# Side-chain edits at the interface of a minibinder and a metal-dependent hydrolase

The starting design was a helical minibinder of 88 residues, directed against a metal-dependent hydrolase. It had no settled position on that target: the prediction could not place it with confidence, so none of its residues could be assigned a reliable partner. All structures and effects on binding described here came from computational prediction, not from laboratory measurement.

Target sequence: MTKLLYQGHGSYRLTANDGRVVYFDPYAGEGYDAPADLILVTHDHPDHNQIQLCAKKSSCRIITNVEALEGKKHNSFDLGGITIASVEAKNLLHSPKKCVGYIVGIDGIKIYGSGDTSKTKQMGTFAALKLDYAILCGDGKFNMGLKEAAECAELIGAKHNIIVHVKPGELFDHEKAERWEAPNKLIVEPGQEIVL

Starting binder sequence: SEDLSPEEREERREELVDELLDGFLERLAENAEDDPDLSPENMPKIKELFKEIRPELIELADAEEDDLPEEAISYFWKALMNFLDENQ

Co-folded model of the target and the binder:
């Protein structure tokens, strides 16, 4: 079964049906001892780039904003059937030249991980993709806040919407997440593993 | 360019820092009703914090770059998180 472990902050782990492991923006929480097949980093910032936390297979591929934006375009990758499409992201700390979001295709499931971002023009194109999950930031300090993230969830049109990166300095803030008014909202607690 | 005067370099560093600080305050104001960290009593305290950290951020800024360097962002982040932890 395809699984998502929410580790806290903007960090989570995907486990494919065949047992392959993908880490997204490693930094927070627990669950880094499963050897990675793939590590995704949205931007080179300390709360998203702690790659050394992850146990790694010798074959582990690491994709960061550098590879994702190589050639001044949003690149795509296919690693044995796990597909990664880099998409636009921008926030107060980094221009769009230095950060990305990712759309991950895994076991027939399509997952948008926004990374740290405000609303982007490209989000208007995502409804046609029929995403299964949108995992959106919502701190309202460096990135979009709850209201803007709810607008983005509506625009993106994913089947389920998960909010992360809710309170700077904390793994999560359940009360703030409960106030988020996204359609088909799914609240995942740090340390919780769900079947996608 | 390669020929910025010392005054022009200082102005550029100030611009980079003020874009971050002012942009951050604007975003907090936009999200005030949904975030308890942004209560009316906390906004003046955050502004005062920003006045206190501004000189160090300017010293860390690089006039030759489009964005603040990671060291400056880390300093800003640590200062802000310590403040929020101590005031929440």
């Amino acid at each position: 079964m395809t699984k998502l472990l929410y580790q806290g902050h903007g960090s989570y782990r995907l486990t494919a049906n065949d047992g392959r492991v993908v880490y997204f923006d490693p930094y927070a929480g627990e669950g880094y001892d499963a050897p990675a097949d793939l590590i995704l980093v949205t931007h080179d910032h300390p709360d998203h780039n702690q790659i050394q936390l992850c146990a790694k297979k010798s074959s582990c591929r690491i994709i960061t904003n550098v590879e994702a934006l190589e050639g001044k375009k949003h690149n795509s990758f296919d690693l044995g059937g796990i597909t990664i499409a880099s998409v636009e992201a921008k926030n107060l700390l980094h221009s769009p030249k230095k950060c990305v979001g990712y759309i991950v295709g895994i076991d027939g499931i399509k997952i948008y991980g926004s990374g740290d971002t405000s609303k982007t023009k490209q989000m208007g194109t995502f409804a046609a993709l029929k995403l299964d999950y949108a995992i959106l930031c919502g701190d309202g300090k460096f990135n979009m806040g709850l209201k803007e993230a709810a607008e983005c969830a509506e625009l993106i049109g994913a089947k389920h919407n998960i909010i992360v990166h809710v309170k700077p300095g904390e793994l999560f803030d359940h009360e703030k997440a409960e106030r988020w008014e996204a359609p088909n909202k799914l609240i995942v607690e740090p340390g919780q593993e769900i079947v996608l | 360019s390669e020929d910025l005067s010392p005054e022009e370099r200082e102005e550029r560093r100030e611009e980079l820092v003020d874009e971050l600080l002012d942009g951050f305050l604007e975003r907090l104001a936009e999200n005030a009703e949904d975030d308890p960290d942004l209560s009316p009593e906390n906004m003046p305290k955050i502004k005062e914090l920003f006045k206190e950290i501004r000189p160090e951020l300017i010293e860390l800024a690089d006039a030759e770059e489009d964005d603040l360097p990671e060291e400056a962002i880390s300093y800003f982040w640590k200062a802000l998180m310590n403040f929020l932890d101590e005031n929440q």

A script chose the edits. At each step they were made in the template, meaning the best design up to that point, and the variant was compared with it. Edits were carried forward only when the variant came out ahead.

## The first helix and the loop before the third

The first step changed binder aspartate 67 to serine, at a loop position with no dependable contacts. Predicted binding strength for the variant seemed level with the template. The binder's placement remained uncertain, so exchanging a negative charge for a small hydroxyl group could not be tied to any interaction. Asp67 was retained.

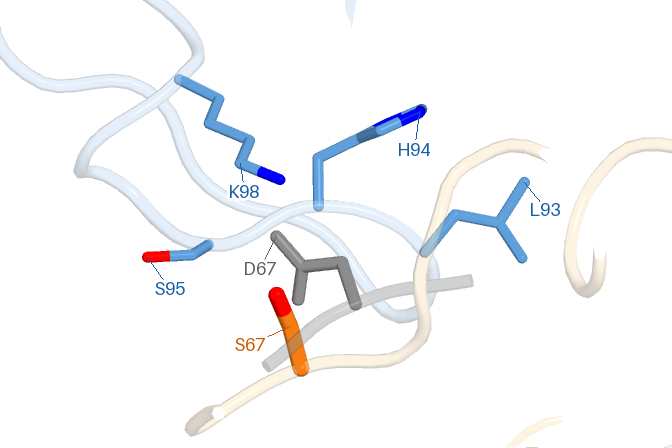
Binder aspartate 67 (gray) to serine (orange), with target Leu93, His94, Ser95 and Lys98 in blue. Dashes in these pictures mark polar contacts in a single prediction; some don't hold up in repeat predictions, and the text doesn't count them.

The next step changed arginine 27 to tyrosine in the binder's first helix, where the arginine had no established partner. With tyrosine in place, the target was predicted to be engaged worse than by the template. A flexible, charged side chain had given way to a rigid aromatic one, but neither design was reliably docked, and contacts could not explain the decline.

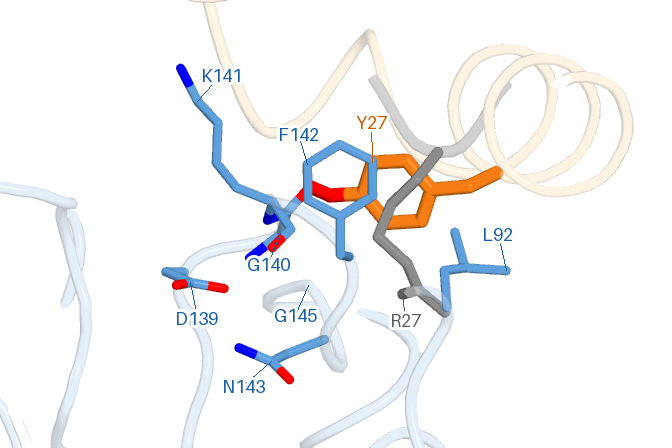
Binder arginine 27 to tyrosine, with target Leu92, Asp139 to Asn143, and Gly145.

The same residue, still without a defined partner, was then edited from arginine 27 to proline. The binder bearing proline was expected to engage the target less tightly than the template did. Its position was again unresolved. Proline lacks the backbone amide hydrogen that helical hydrogen bonding requires, so it may have disturbed the first helix.

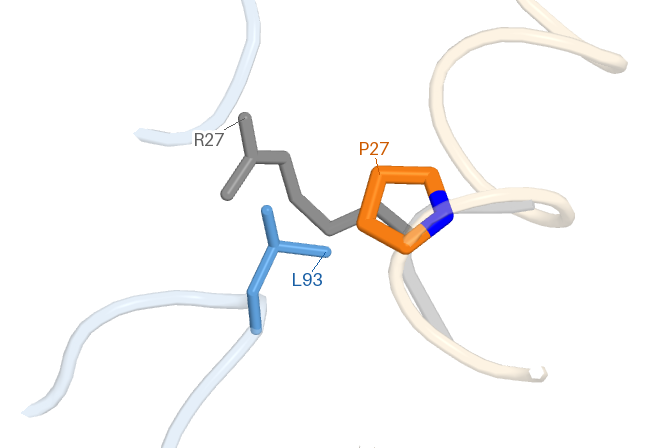
Binder arginine 27 to proline, with the old binder laid onto the new pose and target Leu93 drawn.

In the binder's loop, aspartate 66, whose contacts were also unknown, was changed to isoleucine. Set against the template, this variant was a weaker binder in the prediction. No trustworthy arrangement of the complex emerged. A branched hydrophobic residue may have suited this acidic loop poorly, although no contact was available to support that reading.

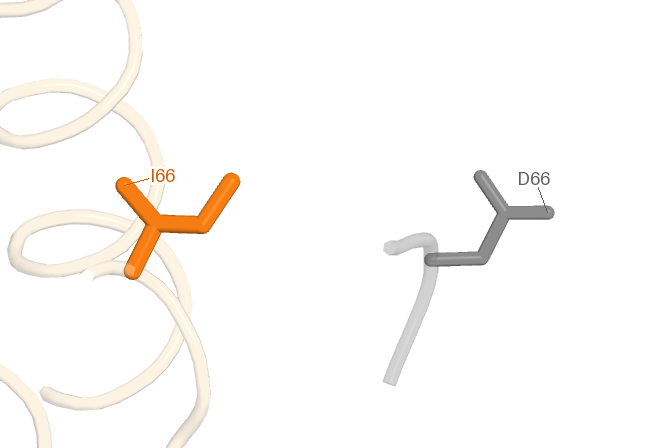
Binder aspartate 66 to isoleucine, with the old binder laid onto the new pose and no target residue near enough to draw.

## The third helix

One step combined tyrosine 75 to leucine with methionine 81 to glutamate, both in the binder's third helix and neither with assignable contacts. The binder's computed grip on the target was thereby kept about as it was. The variant still lacked a credible pose, and the separate effects of the edits could not be judged. The starting design remained the template.

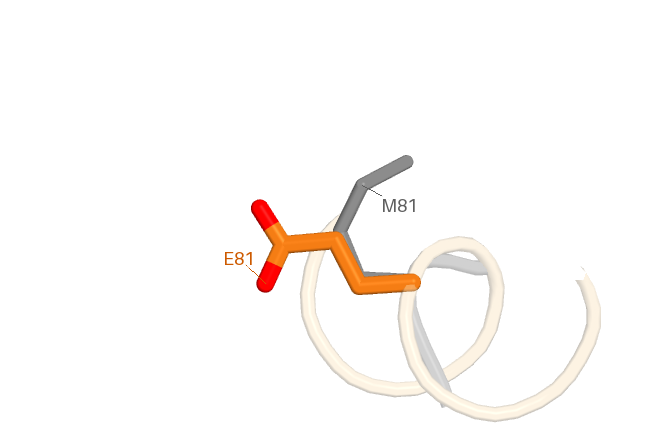
Binder methionine 81 to glutamate, with the old binder laid onto the new pose and no target residue within drawing range.

In the same helix, tryptophan 77, likewise without a known partner, was changed to methionine. Predicted binding strength for this variant seemed far higher than for the template. The binder now took up a defined position, with its Met77 packed against target Leu93 and Phe142. These hydrophobic residues lie on separate loops, and a slender, flexible side chain probably fitted against both where the broad, rigid indole could not. This variant became the template.

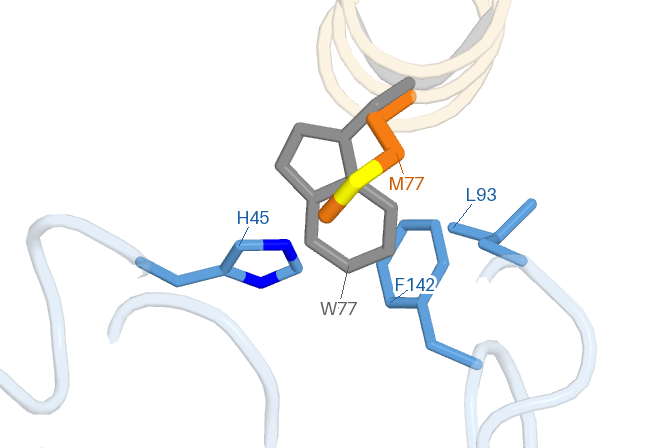
Binder tryptophan 77 to methionine, with the old binder laid onto the new pose and target His45, Leu93 and Phe142 drawn.

## The target loop around Gly140

Binder leucine 38, which lay in the loop after the first helix and only grazed target Gly140, was changed to phenylalanine. With phenylalanine in place, the modelled target was engaged worse than by the template. The new ring rested against target Lys141, as binder Arg27 now did too, but binder Phe24 lost its packing against target Leu93. The larger residue may have shifted the first helix toward one target loop at the expense of the other.

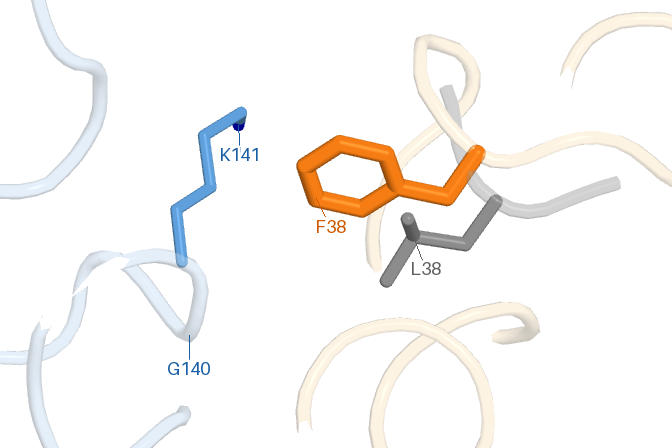
Binder leucine 38 to phenylalanine, beside target Gly140 and Lys141.

Asparagine 31 to alanine altered a residue of the binder's first helix that lay against target Gly140 and formed a hydrogen bond with its backbone. The binder bearing alanine was predicted to engage the target far less tightly than the template did. It could no longer be placed reliably at all. A methyl group cannot form that hydrogen bond, which suggested that the asparagine amide had anchored the helix to the backbone left accessible by the glycine.

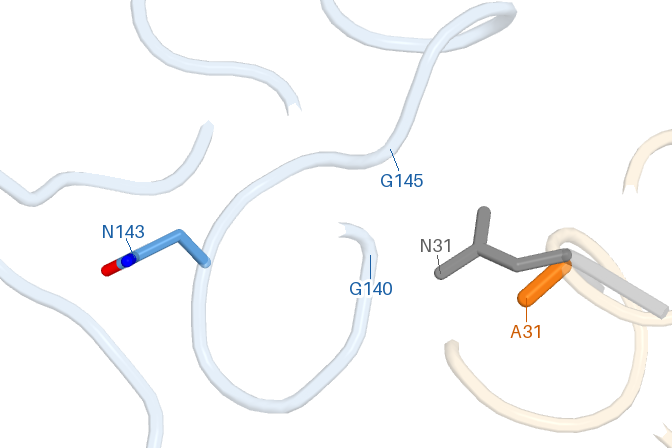
Binder asparagine 31 to alanine, with target Gly140, Asn143 and Gly145.

The following step paired arginine 27 to glutamine with leucine 28 to phenylalanine. Binder Arg27 had formed a hydrogen bond with target Ser118 and a salt bridge with target Glu148, while binder Leu28 had leaned on target Lys141. Set against the template, the variant was a stronger predicted binder.

Binder Gln27 packed against target Leu92 and made hydrogen bonds to the backbone of target Lys141 and Asn143, and binder Phe28 kept the contact with that lysine. Some packing was lost, between binder Phe24 and target Phe142 and between binder Asn31 and target Gly140. Bonds to the loop backbone may have located the helix more precisely, or the ring may have covered the lysine better, but neither edit could be credited alone. Both were carried forward.

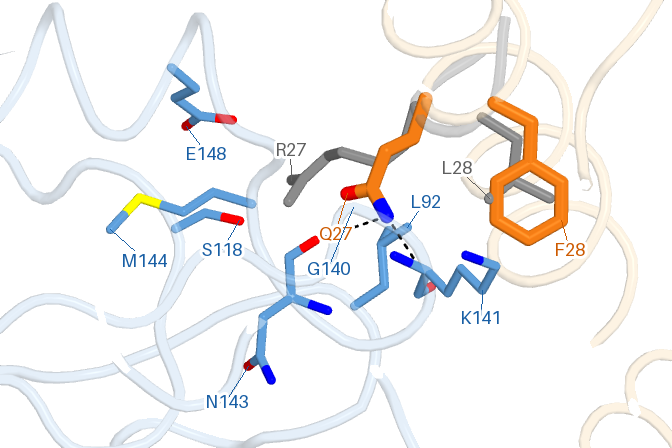
Binder arginine 27 to glutamine and leucine 28 to phenylalanine, with target residues including Leu92, Ser118, Lys141, Asn143 and Glu148.

The binder was next altered by glutamine 27 to arginine together with methionine 77 to glutamate. The glutamine had held target Leu92 and the loop backbone, and the methionine had touched target Leu93 and Phe142. The predicted grip stayed about as it was, and the template was unchanged.

Binder Arg27 recovered its links to target Ser118 and Glu148, bonded to the backbone of target Phe142 and Asn143, and packed along that loop and against target Leu92. Binder Glu77 lay against target Leu93 and His45 and formed a hydrogen bond to the histidine, while binder Glu70 lost its own. Binder Leu20 and Phe24 gained packing as well. The added contacts thus brought no net advantage, and the edits may have offset each other. Glutamate shares methionine's slim, flexible stem, which might explain why it was tolerated in this pairing.

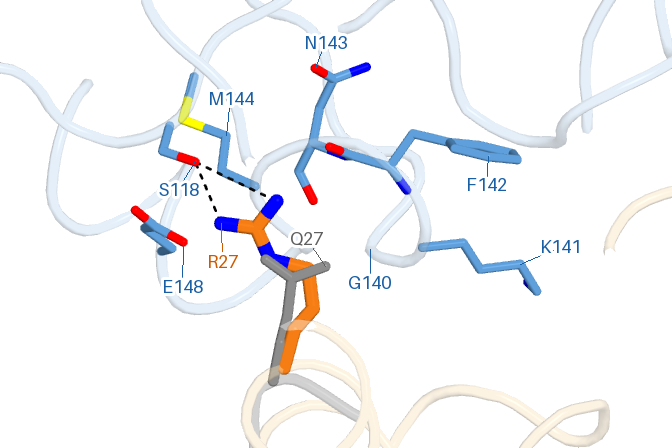
Binder glutamine 27 to arginine, with target Ser118, Gly140 to Met144, and Glu148.

## Target Phe142 and its surroundings

Another step combined aspartate 34 to threonine with methionine 81 to alanine. Binder Asp34, at the end of the first helix, had made a backbone hydrogen bond to target Arg179, and binder Met81 had packed against target Phe142 and Pro168. With both edits in place, the target was expected to be engaged worse than by the template.

Neither new residue kept a lasting contact. Binder Asp35 and Pro36 took up interactions with target Arg179, and binder Asn31 settled against target Gly140. However, binder Phe24 left target Leu92 and Leu93, and binder Gln27 lost its bond to the backbone of target Lys141. Alanine was probably too short to replace the methionine, although the threonine could also have contributed to the decline.

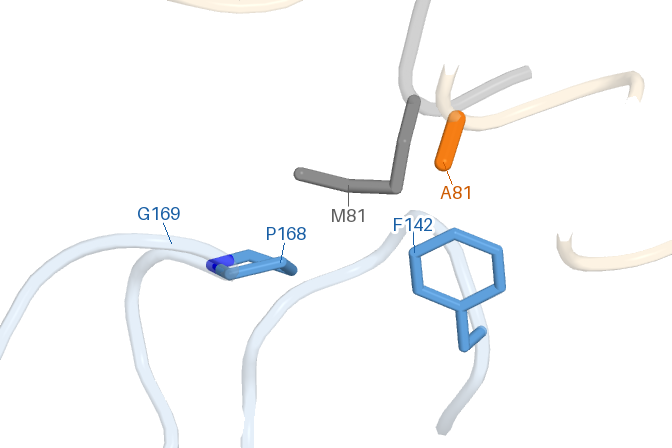
Binder methionine 81 to alanine, with target Phe142, Pro168 and Gly169.

Leucine 80 to phenylalanine changed a residue of the binder's third helix that touched target Phe142. The binder bearing this edit was computed to engage the target more tightly than the template did. Its Phe80 reached both Lys141 and Phe142 of the target, and binder Phe76, a helical turn away, now met Phe142 as well. The larger ring seemed to complete an aromatic cluster while covering the hydrocarbon part of the lysine. The edit passed into the template.

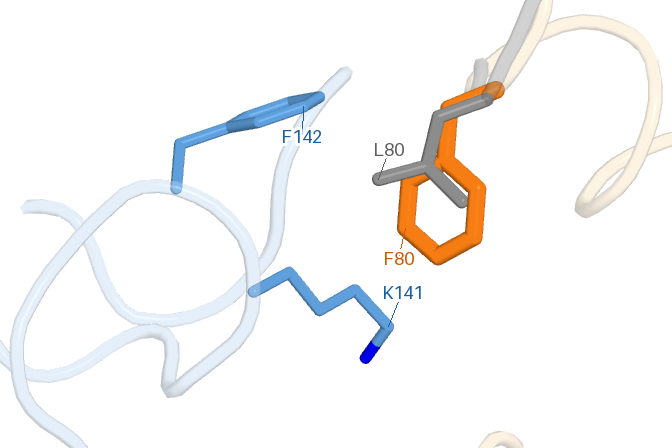
Binder leucine 80 to phenylalanine, against target Lys141 and Phe142.

Binder asparagine 31, still hydrogen-bonded to the backbone of target Gly140, was then changed to serine. Set against the template, the variant was a far weaker binder in the prediction. Its Ser31 found no consistent partner, and a salt bridge from binder Asp35 to target Lys176 disappeared. Serine can form hydrogen bonds but is shorter than asparagine. Together with the alanine result, this suggested that the position needed reach as well as polarity.

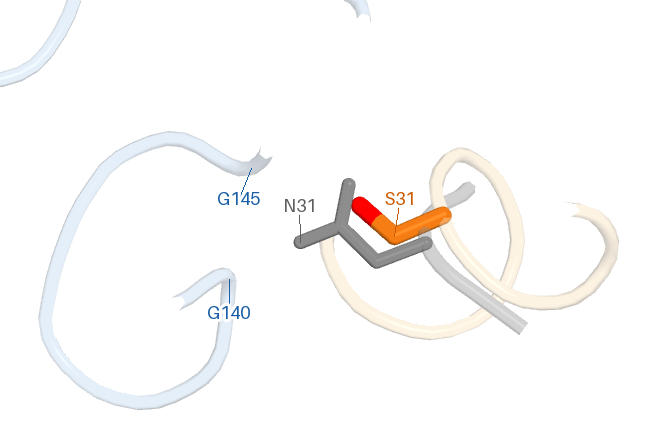
Binder asparagine 31 to serine, with target Gly140 and Gly145.

## The face toward target Leu93 and Phe142

The binder was altered by isoleucine 73 to valine, at a third-helix position that rested on target Leu93. Its modelled grip on the target was thereby tightened. Binder Val73 kept the leucine contact, and further interactions appeared elsewhere: binder Glu33 formed a salt bridge with target Lys147, while binder Asp67 and Glu70 packed against target Ser95 and Lys98, respectively. Removing one carbon may have let the binder seat more closely, though the link to these more distant contacts was indirect. The valine variant became the template.

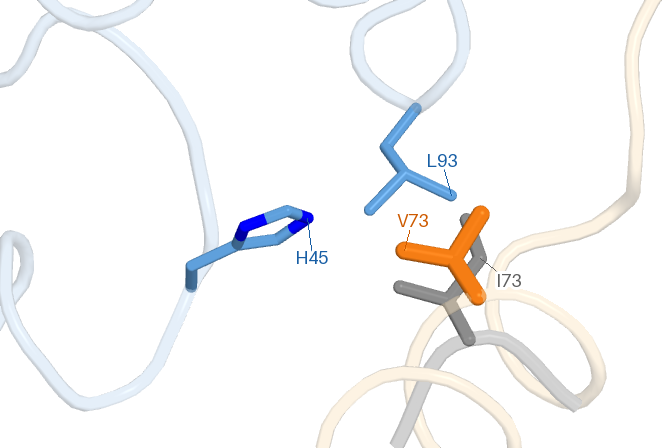
Binder isoleucine 73 to valine, with target His45 and Leu93.

Binder phenylalanine 80, which spanned target Lys141 and Phe142, was changed to isoleucine. Predicted binding strength for the variant seemed lower than for the template. Binder Ile80 touched only target Phe142, binder Phe76 lost contact with that ring, and binder Gln27 lost its bond to the backbone of target Asn143. Since leucine had also fared worse than phenylalanine here, hydrophobicity alone appeared insufficient, and the length and flat face of the ring probably mattered.

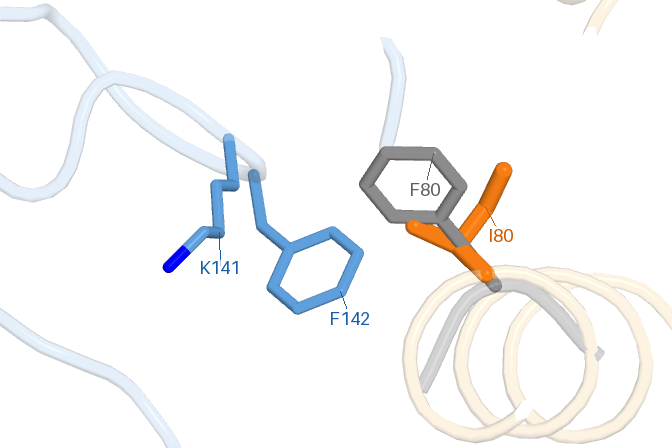
Binder phenylalanine 80 to isoleucine, against target Lys141 and Phe142.

## Charged positions on the helices

Glutamate 30 to arginine reversed the charge of a residue in the binder's first helix that only brushed target Lys147. With arginine in place, the target was predicted to be engaged about as well as by the template. The arginine made equally slight contact with the lysine, so the pair was probably too loosely associated for charge to matter. Binder Glu30 was kept.

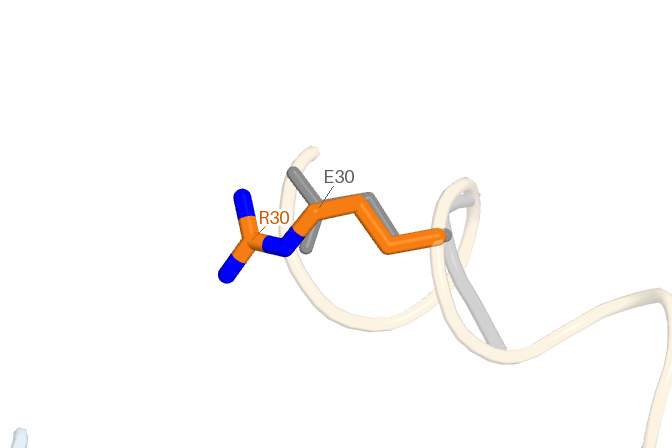
Binder glutamate 30 to arginine, with no target residue close enough to be drawn.

Aspartate 85 to lysine reversed a charge near the end of the binder's third helix, where the aspartate had no persistent contact with the target. The binder bearing lysine was expected to engage the target about as tightly as the template did. The lysine found no regular partner either, consistent with a position outside the interface, and the edit was not adopted.

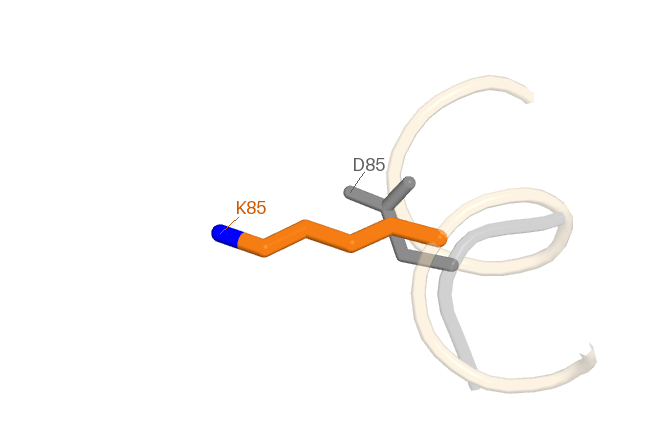
Binder aspartate 85 to lysine, with no target residue near enough to appear.

## The interface as a whole

The best design overall was the template established by isoleucine 73 to valine. It also carried tryptophan 77 to methionine, arginine 27 to glutamine, leucine 28 to phenylalanine and leucine 80 to phenylalanine. Its predicted binding was far better than that of the starting design, and its interface was modelled with confidence.

Final binder sequence: SEDLSPEEREERREELVDELLDGFLEQFAENAEDDPDLSPENMPKIKELFKEIRPELIELADAEEDDLPEEAVSYFMKAFMNFLDENQ

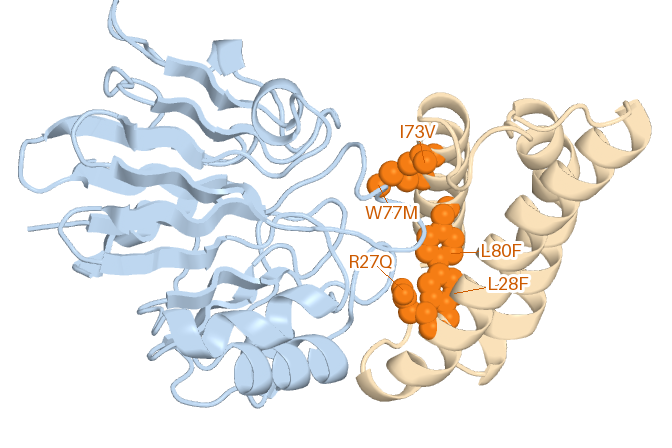
The whole final complex, with the target in pale blue, the binder in pale orange and the side chains that differ from the start as orange spheres.

The predictions favored a hydrophobic binder face covering two target loops, one bearing Leu92 and Leu93 and the other Lys141 and Phe142. On the binder's third helix, shape mattered at each site: a compact valine was preferred at position 73, a flexible methionine at 77 and an aromatic ring at 80, flanked by Phe76, Met81 and Leu84. Leu20, Phe24 and Phe28 extended this face onto the binder's first helix.

They also favored amide side chains able to reach the target backbone from Gly140 to Asn143. The evidence was clearest for binder Asn31, whereas Gln27 was favored only in company with Phe28, and arginine remained workable there in another combination. Acidic binder residues bordered this core, with Glu33, Asp35, Asp37, Glu65 and Glu70 pairing with target lysines, although none of these was tested by an edit. Charge reversal at binder positions 30 and 85 made little difference.

Above all, the predictions argued against shortening binder Asn31 or leaving a bulky tryptophan at 77. They also disfavored branched aliphatic residues at 80, phenylalanine at 38, and threonine at 34 combined with alanine at 81. Tyrosine or proline at 27 and isoleucine at 66 were disfavored too, though only in designs whose position on the target was uncertain.